# Tuning an antibody against a clostridial glutaredoxin

An arginine sits on a strand of this glutaredoxin from Clostridia, with a proline on one side and a phenylalanine on the other. It offers a binder a positive charge, a long side chain to lean on and a backbone to pair with. Our binder is an antibody Fv, made of heavy and light variable domains.

Target: MVEITVFGSGDSRGHEGCNCGCGHAHSMREAAEVLKKALLEKFGDQVSFRYVDVFSEDIMDFPDVMKVMNQYRLPLTVLNGEPRFHGGLSFDKISAAVAELLGVV

Starting design: VH: QITLKESGPTLVKPTQTLTLTCTFSGFSLSTSRVLVSWIRQPPGKALEWLASILSSDMKVNNPSLKSRLTVTKDTSKNQVVLTMTNMDPVDTATYYCARFDPGASSGEDPNIWGQGTLVTVSS VL: DIQMTQSPSSLSTSVGDRVTITCRASQDIDDSLAWYQQKPGKAPKLLIYAADNLASGVASRFSGSGSGTDFTFTISSLQPEDVATYFCQQLYDLRLTFGQGTKLEIK

The two are predicted to dock like this:
């Protein structure tokens, strides 16, 4: 099982990592929910997905990320505790990395 | 005048464990936000990234070498240490430590390399 | 992982000529790309960061451009001291990867 954790801010700052033509502003949280649904559809029980707002109390579960979150462009994607991507959310990049960790690619 | 310097053995026998130390001068690991990476370059070949440690001790490893690598940080000595087990002649390379700023933060040179150290693994 | 494909692998040209080297990323890396110069027996020297920003103390004849997957490095007028190997590096994925390098020589 691959643990996917995405760290971001919950505010509405436009489209990040989501190619949506709907005309609505997407927060990082909303973009992460779209991503979560797509990843769960593709990988099922082989993945877990958690979005963590860096300004919420949930960040207290991740002291190592708290120390570095201002060094990287949010959103920051962490796979099995390993920091991987920063500055955007991409289904294709995250899906490829997950498949590699599961041994299907 | 920030500098990084690699130190450790230059000759290692097959199967032995290599330990390399990167020592920072001109700034402090305890107070600076850095990504520290180890990279190697076999003679005449391309650069290969080995592992990185973040300022928070989070780590990223090259998956093909993950079982052989350990990276640790000693802020009291201003050092980052690479350990690589089960050395083989194909691991002969110049080993570099480097400091990177992937977030493109302010004003300082964002990517600084040490001078490198050649490690020869004798057959 | 994100592969960086660099071209050409080697280049021989004359002093004063314009030099162009390209890198292609296998995936979109936004502008998270650096260019380095490496001379024999020396550590890489940063020339360009974030695709198009000149590093401190680097001559203005060096430049970079591009975003996404296609990136270009240019020397506007080749000087004798520019004989070196040049390579790119992506920093979007924290599993850092490098181009294979371009060996630049003078005819």
């Amino acid at each position: 099982m691959v643990e996917i954790t995405v760290f971001g801010s919950g505010d509405s700052r436009g489209h990040e990592g989501c190619n949506c033509g709907c005309g609505h502003a997407h927060s990082m949280r909303e973009a992460a929910e779209v991503l979560k649904k797509a990843l769960l559809e593709k990988f099922g029980d082989q993945v877990s997905f958690r979005y963590v707002d860096v300004f919420s109390e949930d960040i207290m579960d991740f002291p190592d990320v708290m120390k570095v979150m201002n060094q990287y462009r949010l959103p920051l994607t962490v796979l099995n505790g390993e920091p991987r991507f920063h500055g955007g959310l991409s289904f294709d990049k995250i899906s490829a990395a997950v498949a590699e960790l599961l041994g299907v690619v | 005048q920030i500098t990084l310097k690699e130190s450790g053995p230059t000759l290692v026998k097959p199967t032995q464990t290599l330990t390399l130390t990167c020592t920072f001068s001109g700034f402090s690991l305890s107070t600076s936000r850095v990504l520290v990476s180890w990279i190697r370059q076999p003679p005449g070949k391309a650069l290969e990234w080995l592992a990185s440690i973040l300022s928070s001790d989070m780590k990223v490893n090259n998956p093909s070498l993950k079982s052989r690598l350990t990276v640790t940080k000693d802020t009291s000595k201003n050092q980052v240490v690479l350990t690589m087990t089960n050395m083989d002649p194909v691991d002969t390379a110049t080993y570099y430590c480097a400091r990177f700023d992937p977030g493109a933060s302010s004003g300082e040179d964002p990517n600084i390399w040490g001078q490198g150290t050649l490690v020869t693994v004798s057959s | 992982d994100i592969q960086m494909t660099q071209s050409p692998s080697s280049l021989s040209t004359s002093v004063g000529d314009r030099v162009t080297i390209t890198c292609r990323a296998s995936q979109d890396i936004d502008d998270s790309l650096a260019w380095y110069q490496q001379k024999p027996g020396k550590a890489p020297k940063l020339l360009i960061y974030a695709a198009d920003n000149l590093a401190s103390g680097v001559a203005s004849r060096f430049s970079g451009s591009g975003s996404g997957t296609d990136f270009t490095f240019t020397i506007s007028s080749l000087q004798p001291e520019d004989v070196a190997t040049y390579f790119c590096q992506q920093l979007y994925d924290l599993r850092l990867t490098f181009g294979q390098g371009t060996k630049l020589e003078i005819k």

Each effect is judged from a modelled complex, so structures and outcomes alike are computed, not measured. Numbering runs sequentially along each chain and follows no antibody scheme.

At the start, the light chain's third loop, CDR-L3, lies along that arginine, target Arg84, while CDR-L1 reaches target Arg73 and Lys93. The heavy chain covers a patch around target Val68, Tyr72 and Pro83. Each design is built on the current lead, the best so far.

## Glutamine in place of light Ser32

Light Ser32, in CDR-L1, only grazes target Arg73. The glutamine variant's predicted affinity increases, and it becomes the current lead.

Glutamine rests against target Arg73 and hydrogen-bonds to His86, while light Tyr92 gains a backbone bond with that histidine. The longer polar side chain probably spans a gap that serine cannot.

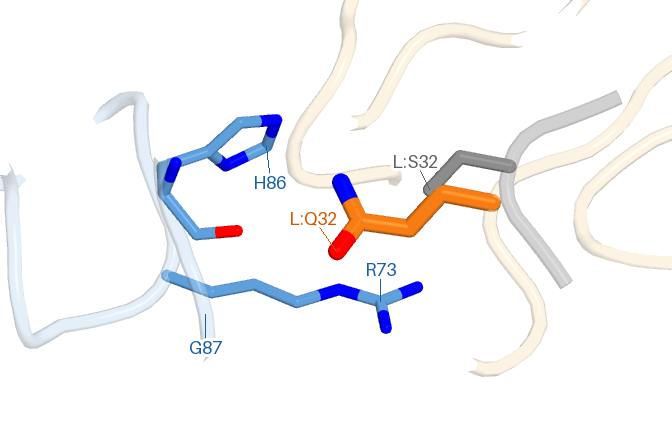
Light Ser32 (gray) and its glutamine replacement (orange) appear with target Arg73, His86 and Gly87 (blue). Dashes in these pictures mark polar contacts in a single prediction; the text counts only contacts that most of the models share.

## Tryptophan in place of light Asp93

Light Asp93, in CDR-L3, forms a salt bridge with target Arg84 and touches Phe85. With tryptophan installed, the antibody is expected to prove a far inferior binder.

No reliable binding arrangement emerges. Losing the charge pair and adding bulk are both plausible causes.

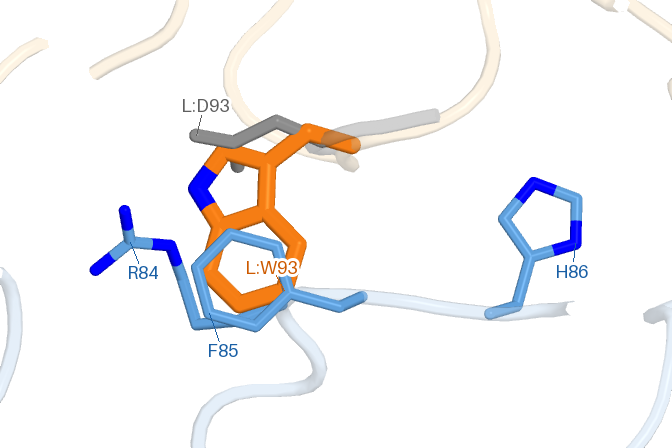
Tryptophan at light 93 is overlaid on the earlier pose beside target Arg84, Phe85 and His86.

## Glutamate in place of light Asp31, asparagine in place of light Arg95

Light Asp31, in CDR-L1, pairs with target Arg73. Light Arg95, in CDR-L3, bridges to target Glu82 and Glu100 while lying against the like-charged Arg84. For this variant, predicted affinity declines.

The antibody sits differently, and neither new residue keeps a steady contact. Lost salt bridges probably matter, though the two mutations cannot be judged separately.

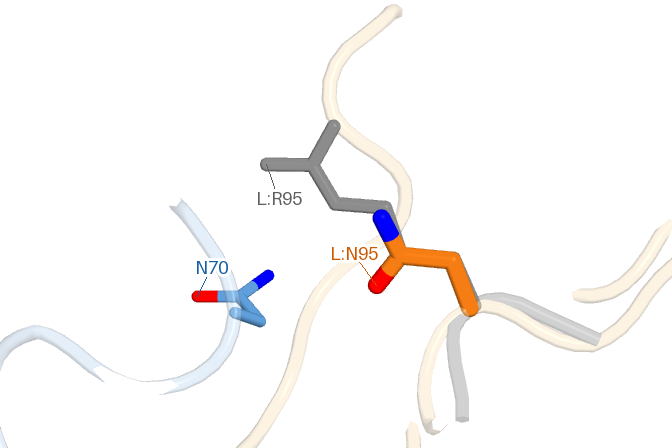
Asparagine at light 95 appears with target Asn70, the old binder overlaid on the new pose.

## Tyrosine in place of light Leu94

Light Leu94, in CDR-L3, nestles among target Tyr72, Pro83, Arg84 and His86, pairing backbones with Arg84. Given tyrosine, modelled binding drops.

The backbone bond survives, but this position loses target Tyr72, and several heavy-chain contacts rearrange. The larger ring may nudge the interface out of its better fit.

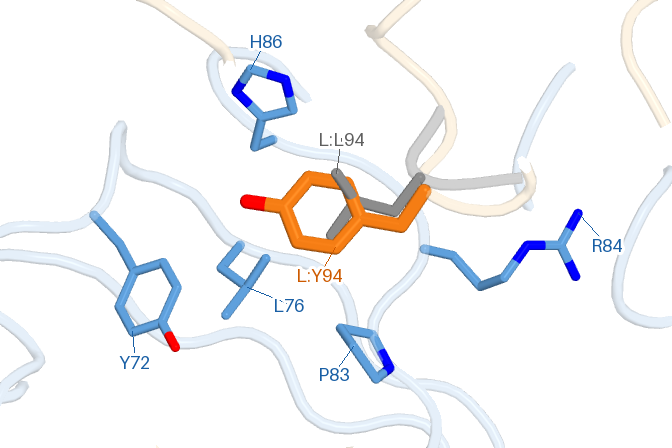
Tyrosine at light 94 is shown among target Tyr72, Leu76, Pro83, Arg84 and His86.

## Proline in place of light Arg95

Here the partner of target Glu82 and Glu100 changes alone. The antibody carrying proline is predicted to underperform the current lead by a wide margin.

It cannot be placed on the target with confidence. Proline removes the positive charge and restricts the backbone, and either could unsettle the loop.

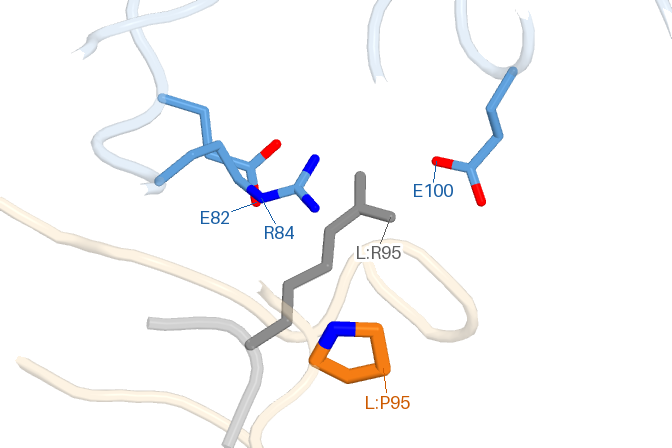
Proline at light 95 is laid onto the earlier pose near target Glu82, Arg84 and Glu100.

## Alanine in place of heavy Ser56, asparagine in place of heavy Asp57

In CDR-H2, Ser56 hydrogen-bonds to the backbone of target Asp64 and touches Lys67, while heavy Asp57 has no steady partner. Introducing both mutations greatly increases predicted affinity, making this the current lead.

Heavy Ala56 makes no lasting contact, but Asn57 hydrogen-bonds to target Asp64. Putting a neutral donor where an acid once neighboured another acid is a likely benefit, though neither mutation is tested alone.

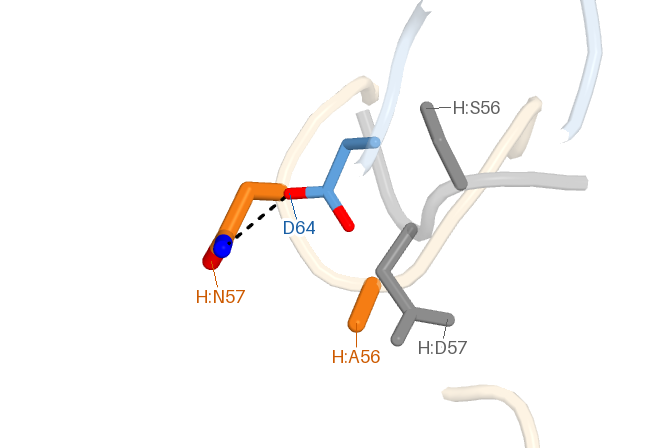
Alanine and asparagine at heavy 56 and 57 appear with target Asp64, the old binder overlaid on the new pose.

## Aspartate in place of heavy Arg33, glutamate in place of light Arg95

Heavy Arg33, in CDR-H1, touches target Val68 and the like-charged Lys67. Light Arg95 still pairs with target Glu82 and Glu100. This variant's computed affinity decreases sharply.

Heavy Asp33 keeps its neighbours, and light Glu95 bridges to target Arg84. However, this position's links to both glutamates vanish, as does light Asp1's bridge to target Arg84. Relieving repulsion apparently fails to repay those losses, though either mutation could contribute.

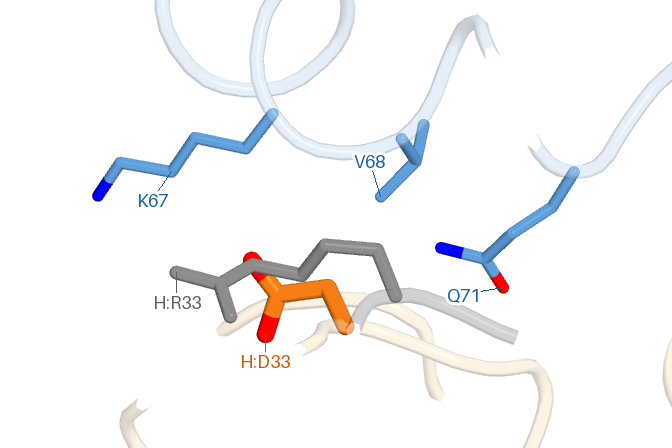
Aspartate at heavy 33 is shown with target Lys67, Val68 and Gln71.

## Tyrosine in place of light Asp93

Light Asp93 still holds target Arg84 and rests on Phe85. With tyrosine installed, the prediction is for a much poorer binder.

As with tryptophan, the complex has no dependable geometry. Both results suggest that a small acid suits this spot better than a neutral ring.

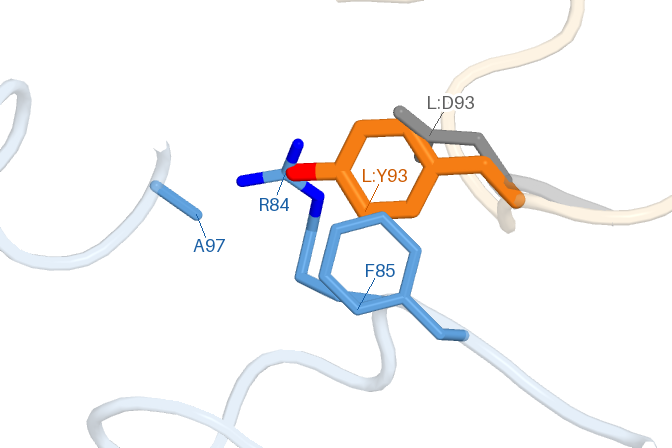
Tyrosine at light 93 is overlaid on the earlier pose with target Arg84, Phe85 and Ala97.

## Glutamine in place of light Leu94, tryptophan in place of light Arg95

The leucine lies against target Pro83, Arg84 and His86, and the arginine reaches the two target glutamates. For this double variant, modelled affinity declines steeply.

There is no trustworthy pose to inspect. The pair removes both a compact hydrophobic side chain and a positive charge, so either may be responsible.

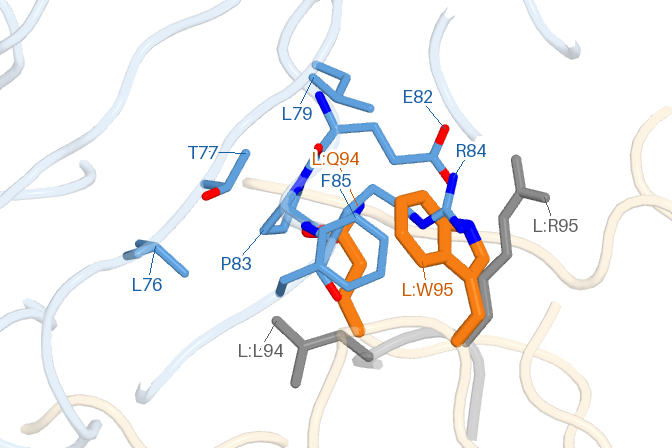
Glutamine and tryptophan at light 94 and 95 are laid onto the earlier pose near target residues including Glu82, Pro83 and Arg84.

## Methionine in place of light Asp28, phenylalanine in place of light Leu94

Light Asp28, in CDR-L1, hydrogen-bonds through its backbone to target Lys93, while light Leu94 lies along the Arg84 strand. Given these mutations, predicted binding drops substantially.

Methionine keeps the backbone bond, and phenylalanine adds target Tyr72, Leu76 and Phe85 to its neighbours. Light Asp1 loses its bridge to target Arg84, but the contacts do not clearly explain so large a fall.

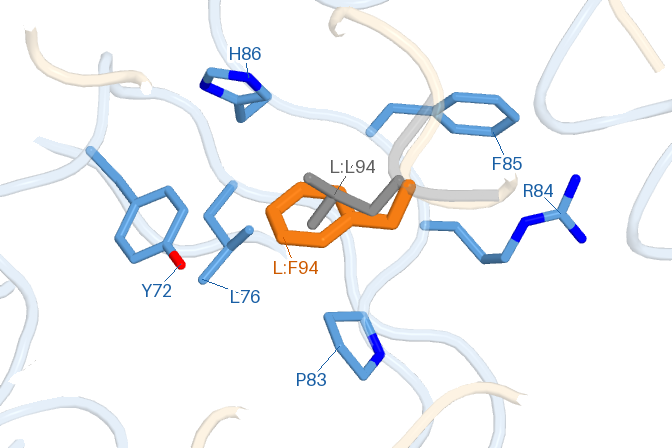
Phenylalanine at light 94 appears among target Tyr72, Leu76 and Pro83 through His86.

## Aspartate in place of light Arg95

This mutation reverses the charge facing target Glu82 and Glu100. The antibody carrying it is expected to fall far short of the current lead.

No convincing placement results. An acid facing two acids probably turns attraction into repulsion, even with target Arg84 nearby.

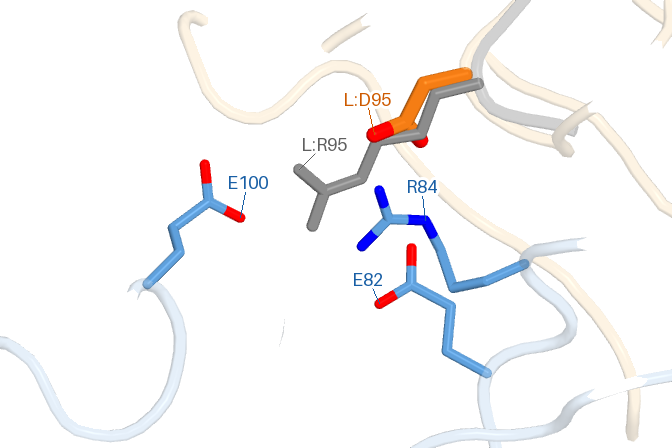
Aspartate at light 95 is overlaid on the earlier pose beside target Glu82, Arg84 and Glu100.

## Glycine in place of heavy Asp101

Heavy Asp101, in CDR-H3, only brushes target Gln71. Introducing glycine decreases computed affinity.

Glycine is just as peripheral, but heavy Pro102 trades target Tyr72 and His86 for Gln71. The aspartate may help shape the loop in a way that flexible glycine cannot.

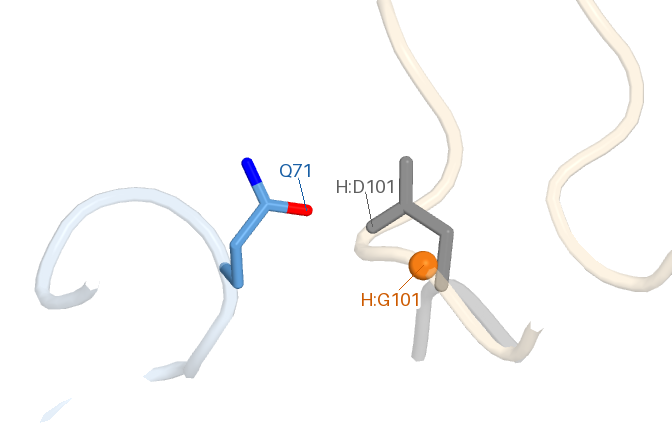
Glycine at heavy 101 is shown with target Gln71.

## Valine in place of light Ala50

Light Ala50, in CDR-L2, makes marginal contact with target Arg73. The valine variant's predicted affinity decreases.

Valine's contact is equally marginal. Elsewhere, heavy Arg33 leaves target Lys67 and Val68 for Gln71, but nothing at the mutated position explains the result.

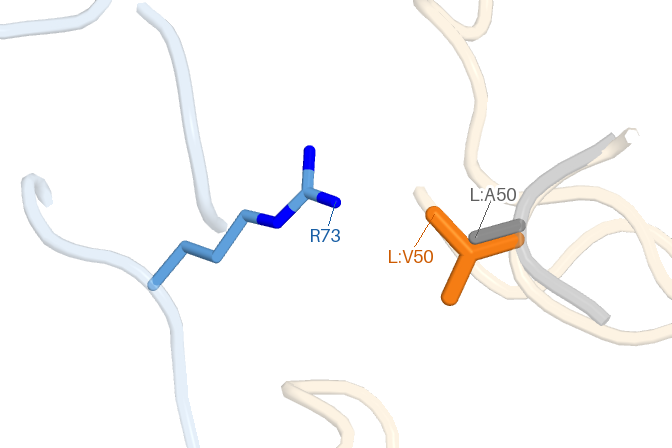
Valine at light 50 appears beside target Arg73.

## Tyrosine in place of light Asp31

Light Asp31 forms a salt bridge with target Arg73. With tyrosine installed, the antibody is predicted to be a far weaker binder.

Tyrosine leans on that arginine and hydrogen-bonds to it, while light Gln32 loses its packing there. A neutral ring seems a poor substitute for the charge pair.

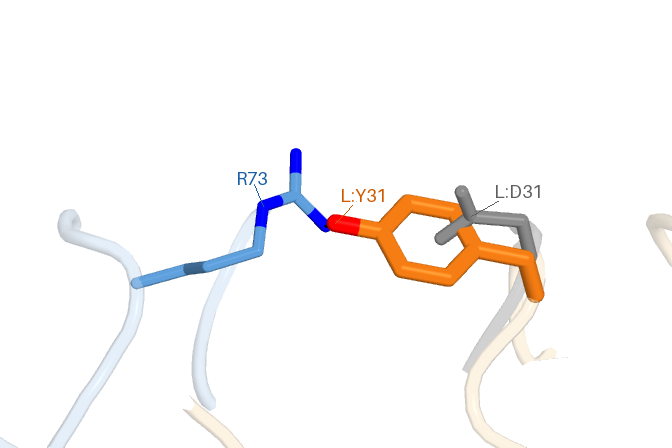
Tyrosine at light 31 is shown with target Arg73.

## Methionine in place of heavy Leu35

Heavy Leu35, in CDR-H1, rests on target Tyr72 and hydrogen-bonds to it through the backbone. For the methionine variant, predicted affinity improves, and it becomes the current lead.

Methionine itself scarcely reaches that tyrosine. However, light Leu94 regains contact with it, and heavy Met58 picks up target Val68. The flexible side chain may let other residues settle more snugly.

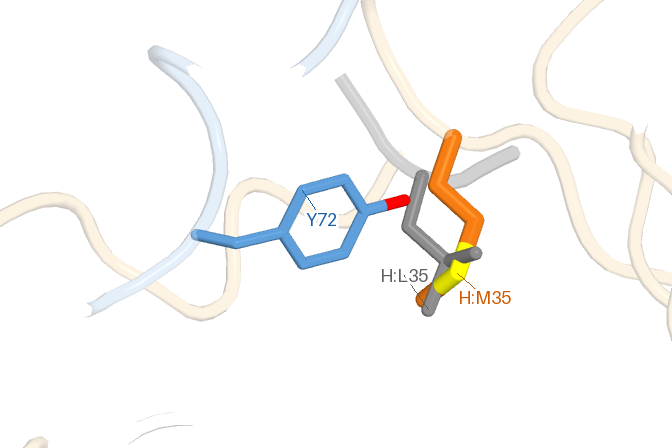
Methionine at heavy 35 appears beside target Tyr72.

## What this target wants

The best design overall carries light Gln32 and heavy Met35, Ala56 and Asn57. Its interface is modelled with confidence, and it is predicted to bind far better than the start.

Final design: VH: QITLKESGPTLVKPTQTLTLTCTFSGFSLSTSRVMVSWIRQPPGKALEWLASILSANMKVNNPSLKSRLTVTKDTSKNQVVLTMTNMDPVDTATYYCARFDPGASSGEDPNIWGQGTLVTVSS VL: DIQMTQSPSSLSTSVGDRVTITCRASQDIDDQLAWYQQKPGKAPKLLIYAADNLASGVASRFSGSGSGTDFTFTISSLQPEDVATYFCQQLYDLRLTFGQGTKLEIK

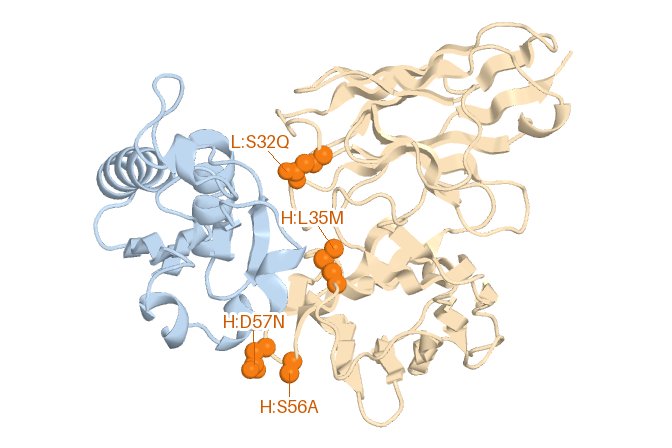
The final complex shows the target in pale blue and the binder in pale orange, with changed side chains as orange spheres.

Along the target's Arg84 strand, the predictions favor a small acid at light 93, leucine at light 94 and arginine at light 95, which pairs with target Glu100 in the final model. Around target Arg73 and His86, they favor aspartate at light 31 and the longer polar reach of glutamine at light 32.

On the heavy chain, they favor Ala56 and Asn57 together near target Asp64, flexible methionine at 35 and aspartate over glycine at 101. Heavy Leu54 and Met58, never varied here, cover the target's hydrophobic patch.

The predictions argue against aromatic rings at light 31, 93 and 94, valine at light 50, and giving up the positive charge at light 95. They favor keeping the light chain's salt bridges and adding hydrogen bonds from positions that start with little to do.